# A nanobody against a Comamonadaceae gamma-glutamylcyclotransferase family protein

The target was a gamma-glutamylcyclotransferase family protein from Comamonadaceae, possibly a single domain of it. The site consisted mostly of loops, one rich in glycine, proline and glutamate, bordered by helices carrying charged side chains.

Target sequence: MPDETLHPFSRYVFVYGTLRRGGSNDITRLTPRAAFLGEATVCGTLYDLGAYPGIALHLVDVAEQGDFSVHGEVYAISPELEIRLDEIEGLLPEPNGEYEKREISVSVGGQQLQCLVYEINSEYLQNATRIVHGDWMSGRRP

Starting nanobody: QVQLVESGGGLVQAEGSLRLSCLVSGDTGSAKFMGWYRQAPGKQREFVARISFRGRITYADSVRGRFTISKDNSKKTLYLQMGSLQPEDTAVYYCRLLTIDDYWGQGTQVTVSS

This is the structural model for those sequences.
Amino acid sequence: MPDETLHPFSRYVFVYGTLRRGGSNDITRLTPRAAFLGEATVCGTLYDLGAYPGIALHLVDVAEQGDFSVHGEVYAISPELEIRLDEIEGLLPEPNGEYEKREISVSVGGQQLQCLVYEINSEYLQNATRIVHGDWMSGRRP
Amino acid sequence: QVQLVESGGGLVQAEGSLRLSCLVSGDTGSAKFMGWYRQAPGKQREFVARISFRGRITYADSVRGRFTISKDNSKKTLYLQMGSLQPEDTAVYYCRLLTIDDYWGQGTQVTVSS
């Protein structure tokens, strides 16, 4: 198994769309390998952008006004994998402005972890449909 | 499986134009970007242009204003219209489909003579 054991993890990432297990860009197929830590939810609104989704994060909890939970997965990743994800999400080699990299606290496995998340820029939401149940993989799972 | 096939390269005089094509076959999944890269002899492969699924375009500074990327989804073809070509644009040009699988074409040679 080339170099997975030689690339220590340095960051956590919350993935909610095509990077999820079984998704079209399944993160578990990348090298160096991500380490799965568990499923989680975060507070936000999930939008259908066609071939992929976008999250708009909520900094203030508004759960009492409806279901603003977005389902996802948390992985530990190496610096090398972070660079690859940044490229996939359009931040490298030059940012295109569609997604922005954020850090949020995510509860997973009884722990609070600071996770990277790729949030959609609001400029791209003008005609987007909300995925009310917050789960990109619902109806897309094999 | 996805395949990318470039065409349209060749020899052109300085200040001339070429149009590259990249035919995409297979299931592209949820690819967010398609793009063009190039590699001159003795240099690292470098970014030229990309277009997102939703049509957002990014150019390298060295080609901005001279090159135009476009796509035709019905023909599954990515294009690069190259104008005002200069000898430093001489390189092998590669089509890329940016997914987790990271597909590249075989490349097409562009040679710009002075």

Residues are numbered sequentially along each chain, not by an antibody scheme. All structures here are models, and each outcome reflects a computed judgment of the interface, not a measured affinity.

Initially, CDR1 lay near target S24, Y52 and E89, CDR2 reached target L49–Y52 and G90–N96, and CDR3 met target N25–L30 and R84–I88. Each step modified the current lead, the best design up to that point.

## CDR3 and the helices

The first step paired S52R with T99A and scored below the starting design. Binder S52 had only grazed target N96 and E98, while binder T99 had made a backbone hydrogen bond to target R84. The variant could not be placed reliably on the target, so neither substitution could be singled out.

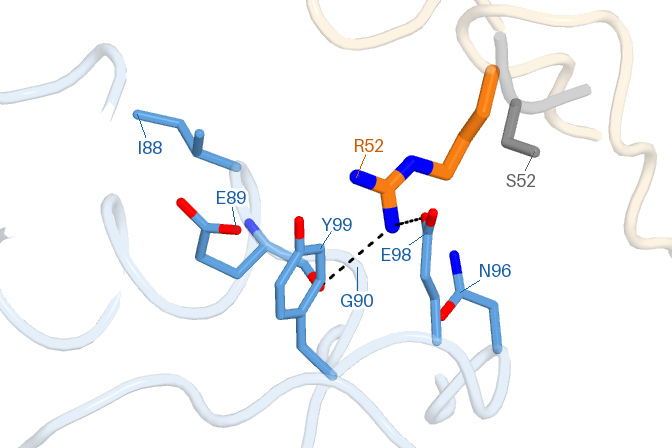
Binder S52R near target N96 and E98, with the old side chain gray, the new one orange and target residues blue. Throughout, dashed lines are the polar contacts of just the one model drawn; a bond that most other predictions lack is treated as absent in the text.

I100K was predicted to be deleterious. The isoleucine had packed against target N25, R29 and L30, with a backbone hydrogen bond to N25. The lysine variant had no dependable pose, but a positive charge beside target R29 would plausibly be a poor replacement for nonpolar packing.

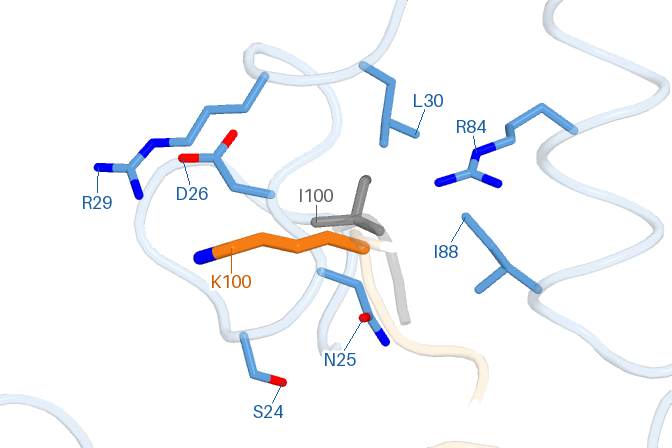
Binder I100K with target N25, R29 and L30.

D101Q was also expected to hurt. The aspartate had formed a salt bridge with target R29, which neutral glutamine cannot do. That loss was a likely cause, though the new pose was again too uncertain to inspect. The starting design remained the current lead.

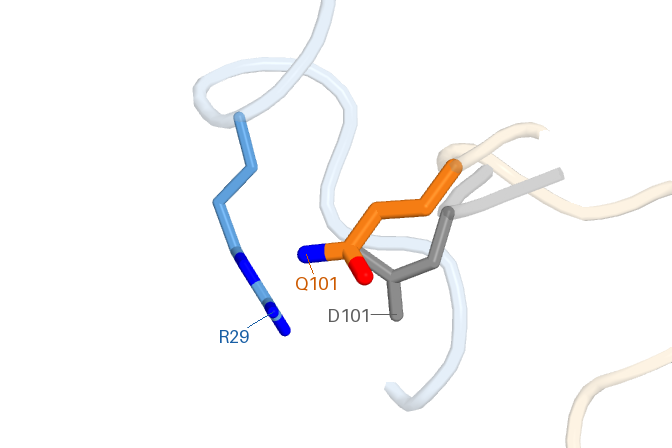
Binder D101Q beside target R29.

## CDR2 and the patch around target Y52

R54L was predicted to bind better and became the current lead. Arginine had packed on target L49 and Y52 and hydrogen-bonded to the L49 backbone. Leucine gave up that bond but extended the packing to target E98 and Y124. Nearby, binder S52 gained a hydrogen bond to target E98, and binder F53 and R56 picked up contacts. A compact nonpolar side chain apparently suited this largely hydrophobic patch.

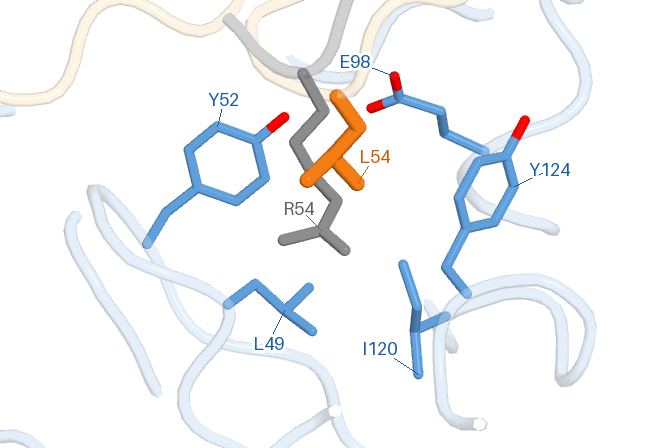
Binder R54L among target L49, Y52, E98 and Y124.

L54Y with I100F scored far below the current lead. Binder Y54 kept target Y52 but left L49, E98 and Y124, instead touching target Y99 and hydrogen-bonding to E89. Binder F100 retained the isoleucine's packing partners without its backbone bond to target N25, and binder S30 lost its hold on target T18 and S24. Either larger ring could have disturbed the fit.

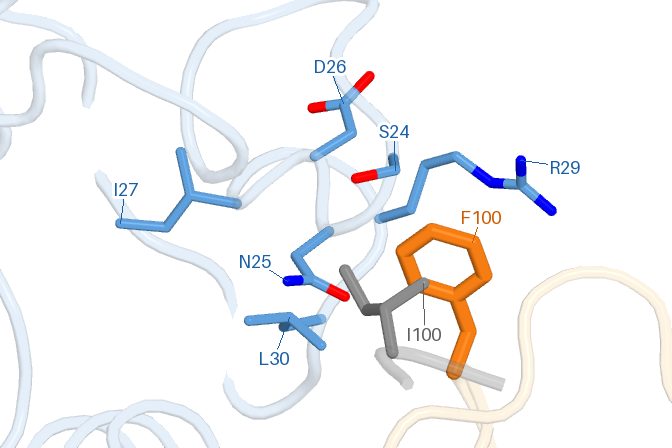
Binder I100F with target N25, D26, R29 and L30.

The combination of L54F and D101E was predicted to be harmful. Binder F54 had the same partners as leucine, and binder E101 still paired with target R29. Peripheral contacts were lost, including binder F53 with target G50 and binder R64 with target E94, but these did not clearly explain the result.

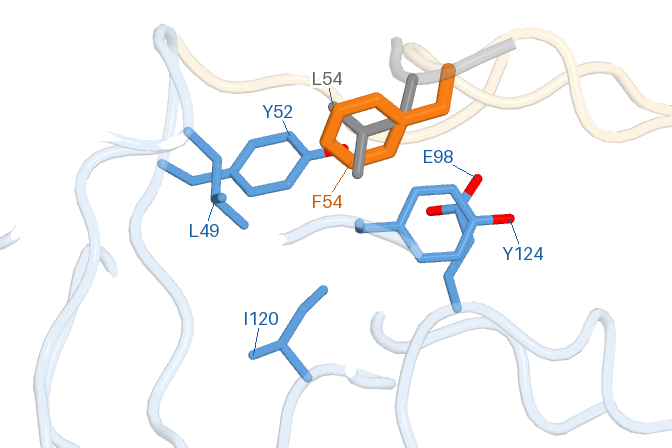
Binder L54F among target L49, Y52, E98 and Y124.

## The target's G90–N96 loop and the adjoining helix

R50K was predicted to bind far better and was carried forward. Like arginine, lysine hydrogen-bonded to the backbone of target G90, L92 and E94, and it also touched target N96. Binder K32 gained packing on target E89 and Y99, and framework F47 on target E94, although the binder R64 salt bridge disappeared. The small ammonium group may have fitted among the loop's carbonyls better than a broad guanidinium, letting its neighbors settle closer.

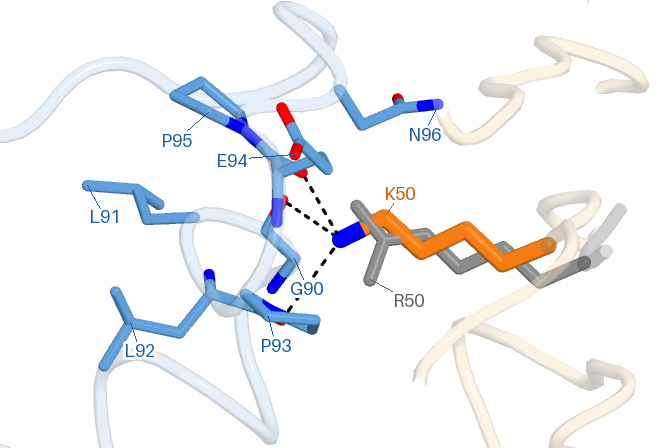
Binder R50K with target G90, L92, E94 and N96.

T99S scored below the current lead. Serine lost the backbone hydrogen bond to target R84 and only brushed the surface, while binder K32 lost its new packing. Threonine's branched side chain may have helped hold CDR3 in shape, since the missing bond did not involve the side chain itself.

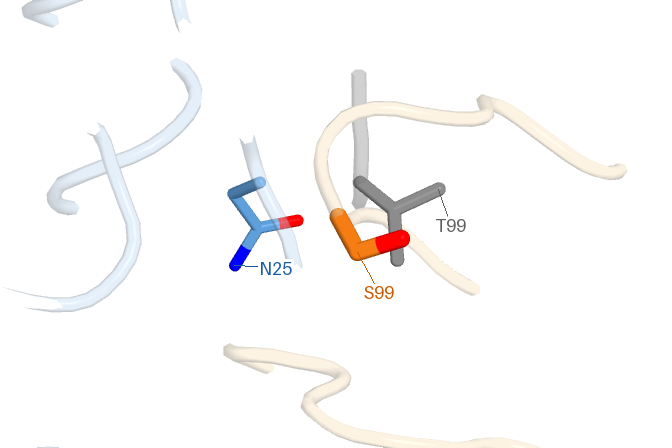
Binder T99S near target N25.

## CDR1 and its neighbors

Together, S30V and F53W were predicted to be beneficial, and both entered the current lead. Binder S30 had touched target T18 and hydrogen-bonded to S24. Valine instead packed on target S24, A51 and Y52 and made a backbone hydrogen bond to N25. Tryptophan kept the phenylalanine's contacts with target A51 and Y52 and added G50. Both put more nonpolar surface against the same loop, but their contributions could not be separated.

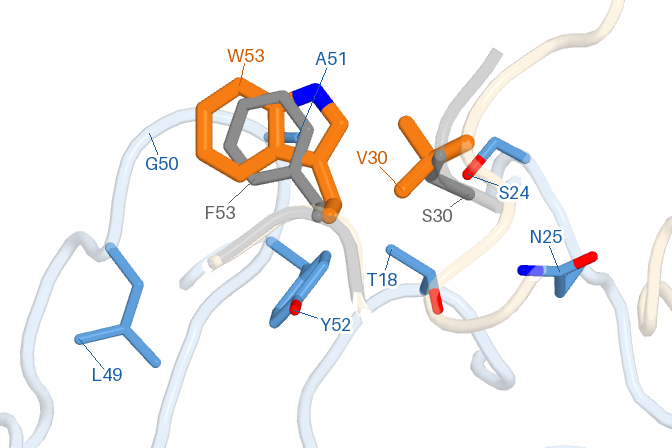
Binder S30V and F53W around target S24, N25, G50, A51 and Y52.

F33T with R96H was expected to hurt greatly. Binder F33 had covered target E89, G90 and N96, and binder R96 had formed a salt bridge with target E87 while sitting near the like charge of R84. Neither replacement held a steady contact. Binder K32 also lost packing, and a new salt bridge from binder D102 to target R84 evidently did not compensate.

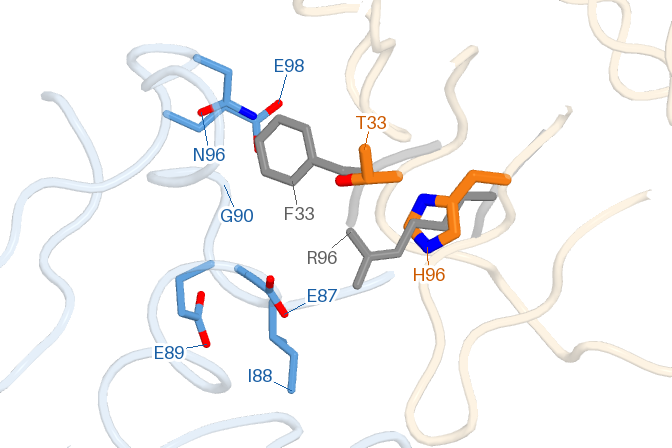
Binder F33T and R96H near target E87, E89, G90 and N96.

The step combining V30T and D101L scored far below the current lead. Threonine, shaped like valine but more polar, kept only the contact with target S24. Leucine gave up the salt bridge to target R29 and hardly reached R84. Binder K32 and F33 lost contacts too, and either substitution could have driven the decline.

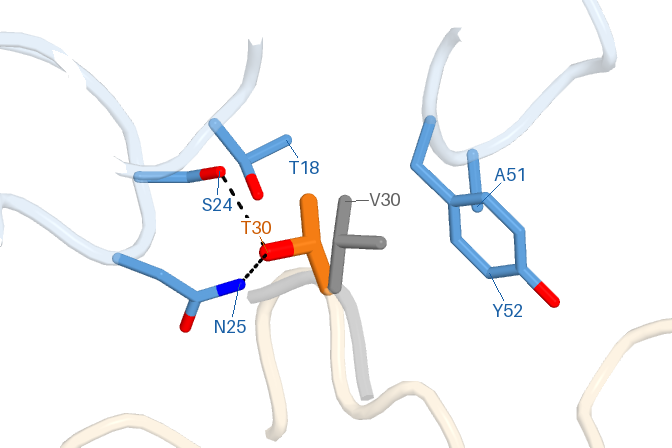
Binder V30T with target S24, N25, A51 and Y52.

## Polar contacts in CDR2 and CDR3

R56Y was predicted to bind far worse. The arginine had lain along target N96, G97, E98 and Y124, with hydrogen bonds to N96 and Y124 and a salt bridge to E123. Tyrosine retained only packing on target Y124. A rigid, neutral ring apparently could not replace arginine's reach, charge and multiple donors.

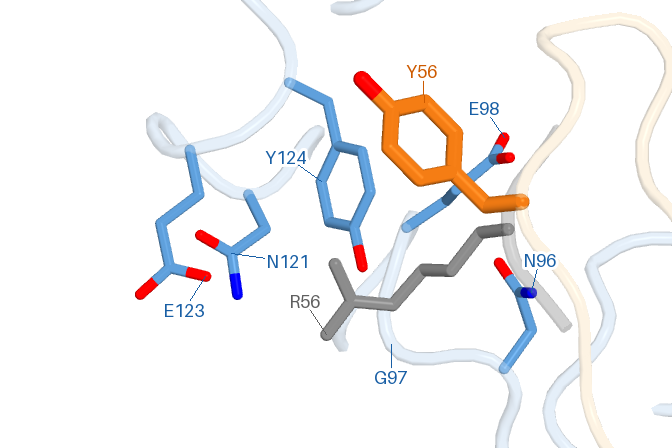
Binder R56Y with target N96, G97, E98, E123 and Y124.

R96E with T99S was predicted to be neutral and was not adopted. Binder E96 made no lasting contact, so both the salt bridge to target E87 and the repulsion from R84 vanished, perhaps offsetting each other. This time binder S99 kept the backbone bond to target R84, so serine's effect seemed to depend on context. The tolerated loss of binder R96 also cast suspicion on F33T in the earlier pair, without proving it responsible.

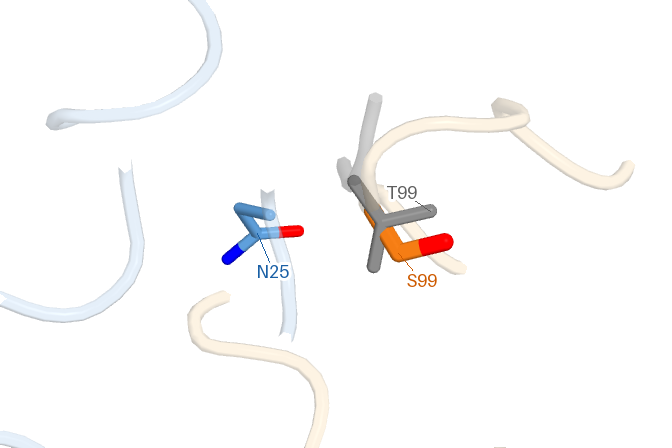
Binder T99S near target N25.

S52G was predicted to be very harmful. Glycine removed the hydrogen bond to target E98. Despite some new contacts nearby, binder W53 lost target G50 and binder L54 lost target Y52. The serine probably both anchored CDR2 and limited its flexibility.

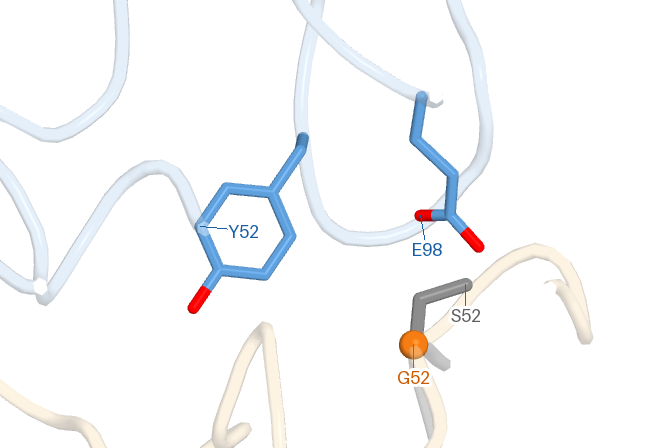
Binder S52G near target Y52 and E98.

## CDR2 against the two target loops

The reversion K50R scored far below the current lead. Arginine bonded to the same three backbone sites and even packed on target G90. However, binder K32 lost packing on target E89, binder F47 left target E94, and binder R56 lost a backbone bond to target N96. This supported the inference that lysine's advantage lay in how the surrounding residues fitted.

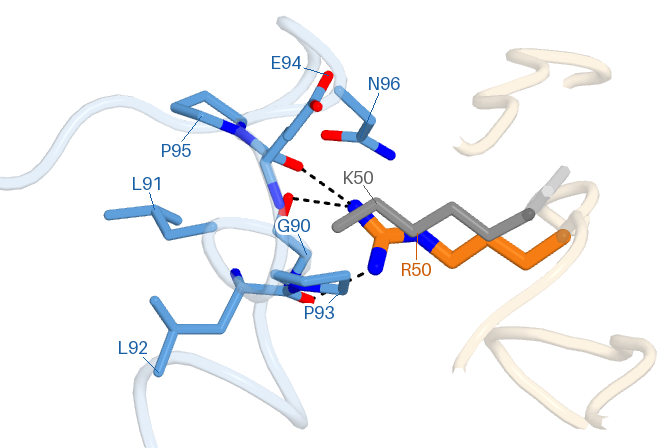
Binder K50R with target G90, L92, E94 and N96.

L54F alone was predicted to be harmless but no improvement, so leucine stayed. Phenylalanine kept target L49, Y52 and Y124 and exchanged E98 for A51, while binder W53 and R56 each lost a contact. This hinted that D101E had been the costly half of the earlier pair, although the lead had changed since then.

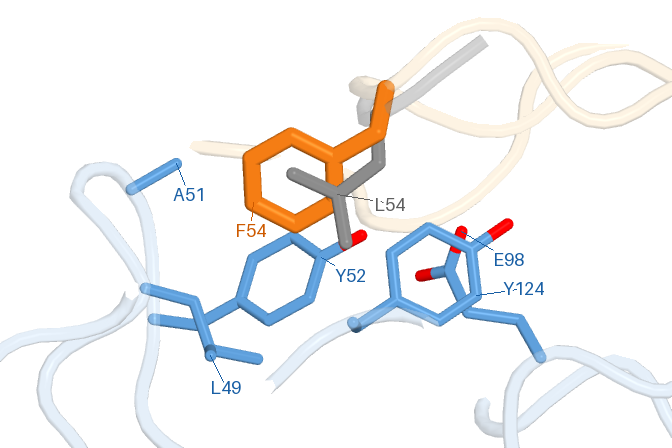
Binder L54F among target L49, A51, Y52, E98 and Y124.

## The interface as a whole

The best design carried S30V, R50K, F53W and L54 in place of the original R54. It scored far above the starting nanobody, and its interface was predicted with confidence.

Final nanobody: QVQLVESGGGLVQAEGSLRLSCLVSGDTGVAKFMGWYRQAPGKQREFVAKISWLGRITYADSVRGRFTISKDNSKKTLYLQMGSLQPEDTAVYYCRLLTIDDYWGQGTQVTVSS

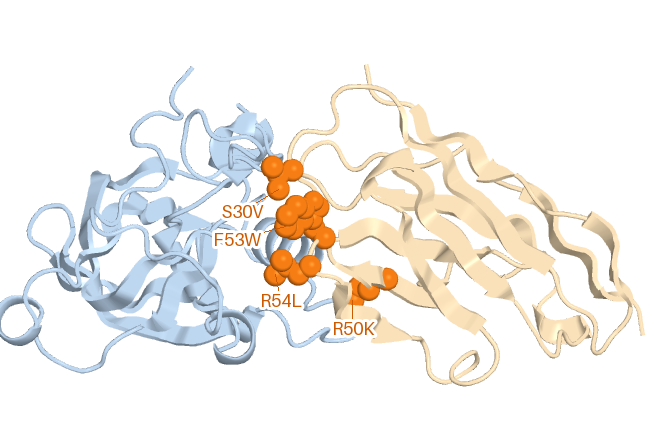
The final complex, with the target pale blue, the binder pale orange and the side chains that differ from the start as orange spheres.

In CDR2, the predictions favored lysine at binder position 50 for the target G90–E94 backbone, serine at 52 for target E98, and arginine at 56 for target N96, E123 and Y124. Around target L49–Y52 they favored nonpolar side chains: leucine or phenylalanine at binder 54, and valine at 30 with tryptophan at 53, supported only as a pair. In CDR3 they favored isoleucine at 100 and aspartate at 101 against target R29 and its neighbors, with threonine the safer choice at 99. Binder F33 appeared worth keeping on less direct evidence, whereas binder R96 looked replaceable, at least alongside S99.

The predictions argued against arginine at binder 50 or 54, glycine at 52, tyrosine at 56, lysine at 100 and loss of the negative charge at 101. Even conservative substitutions that kept their own contacts could score lower when neighboring residues lost theirs.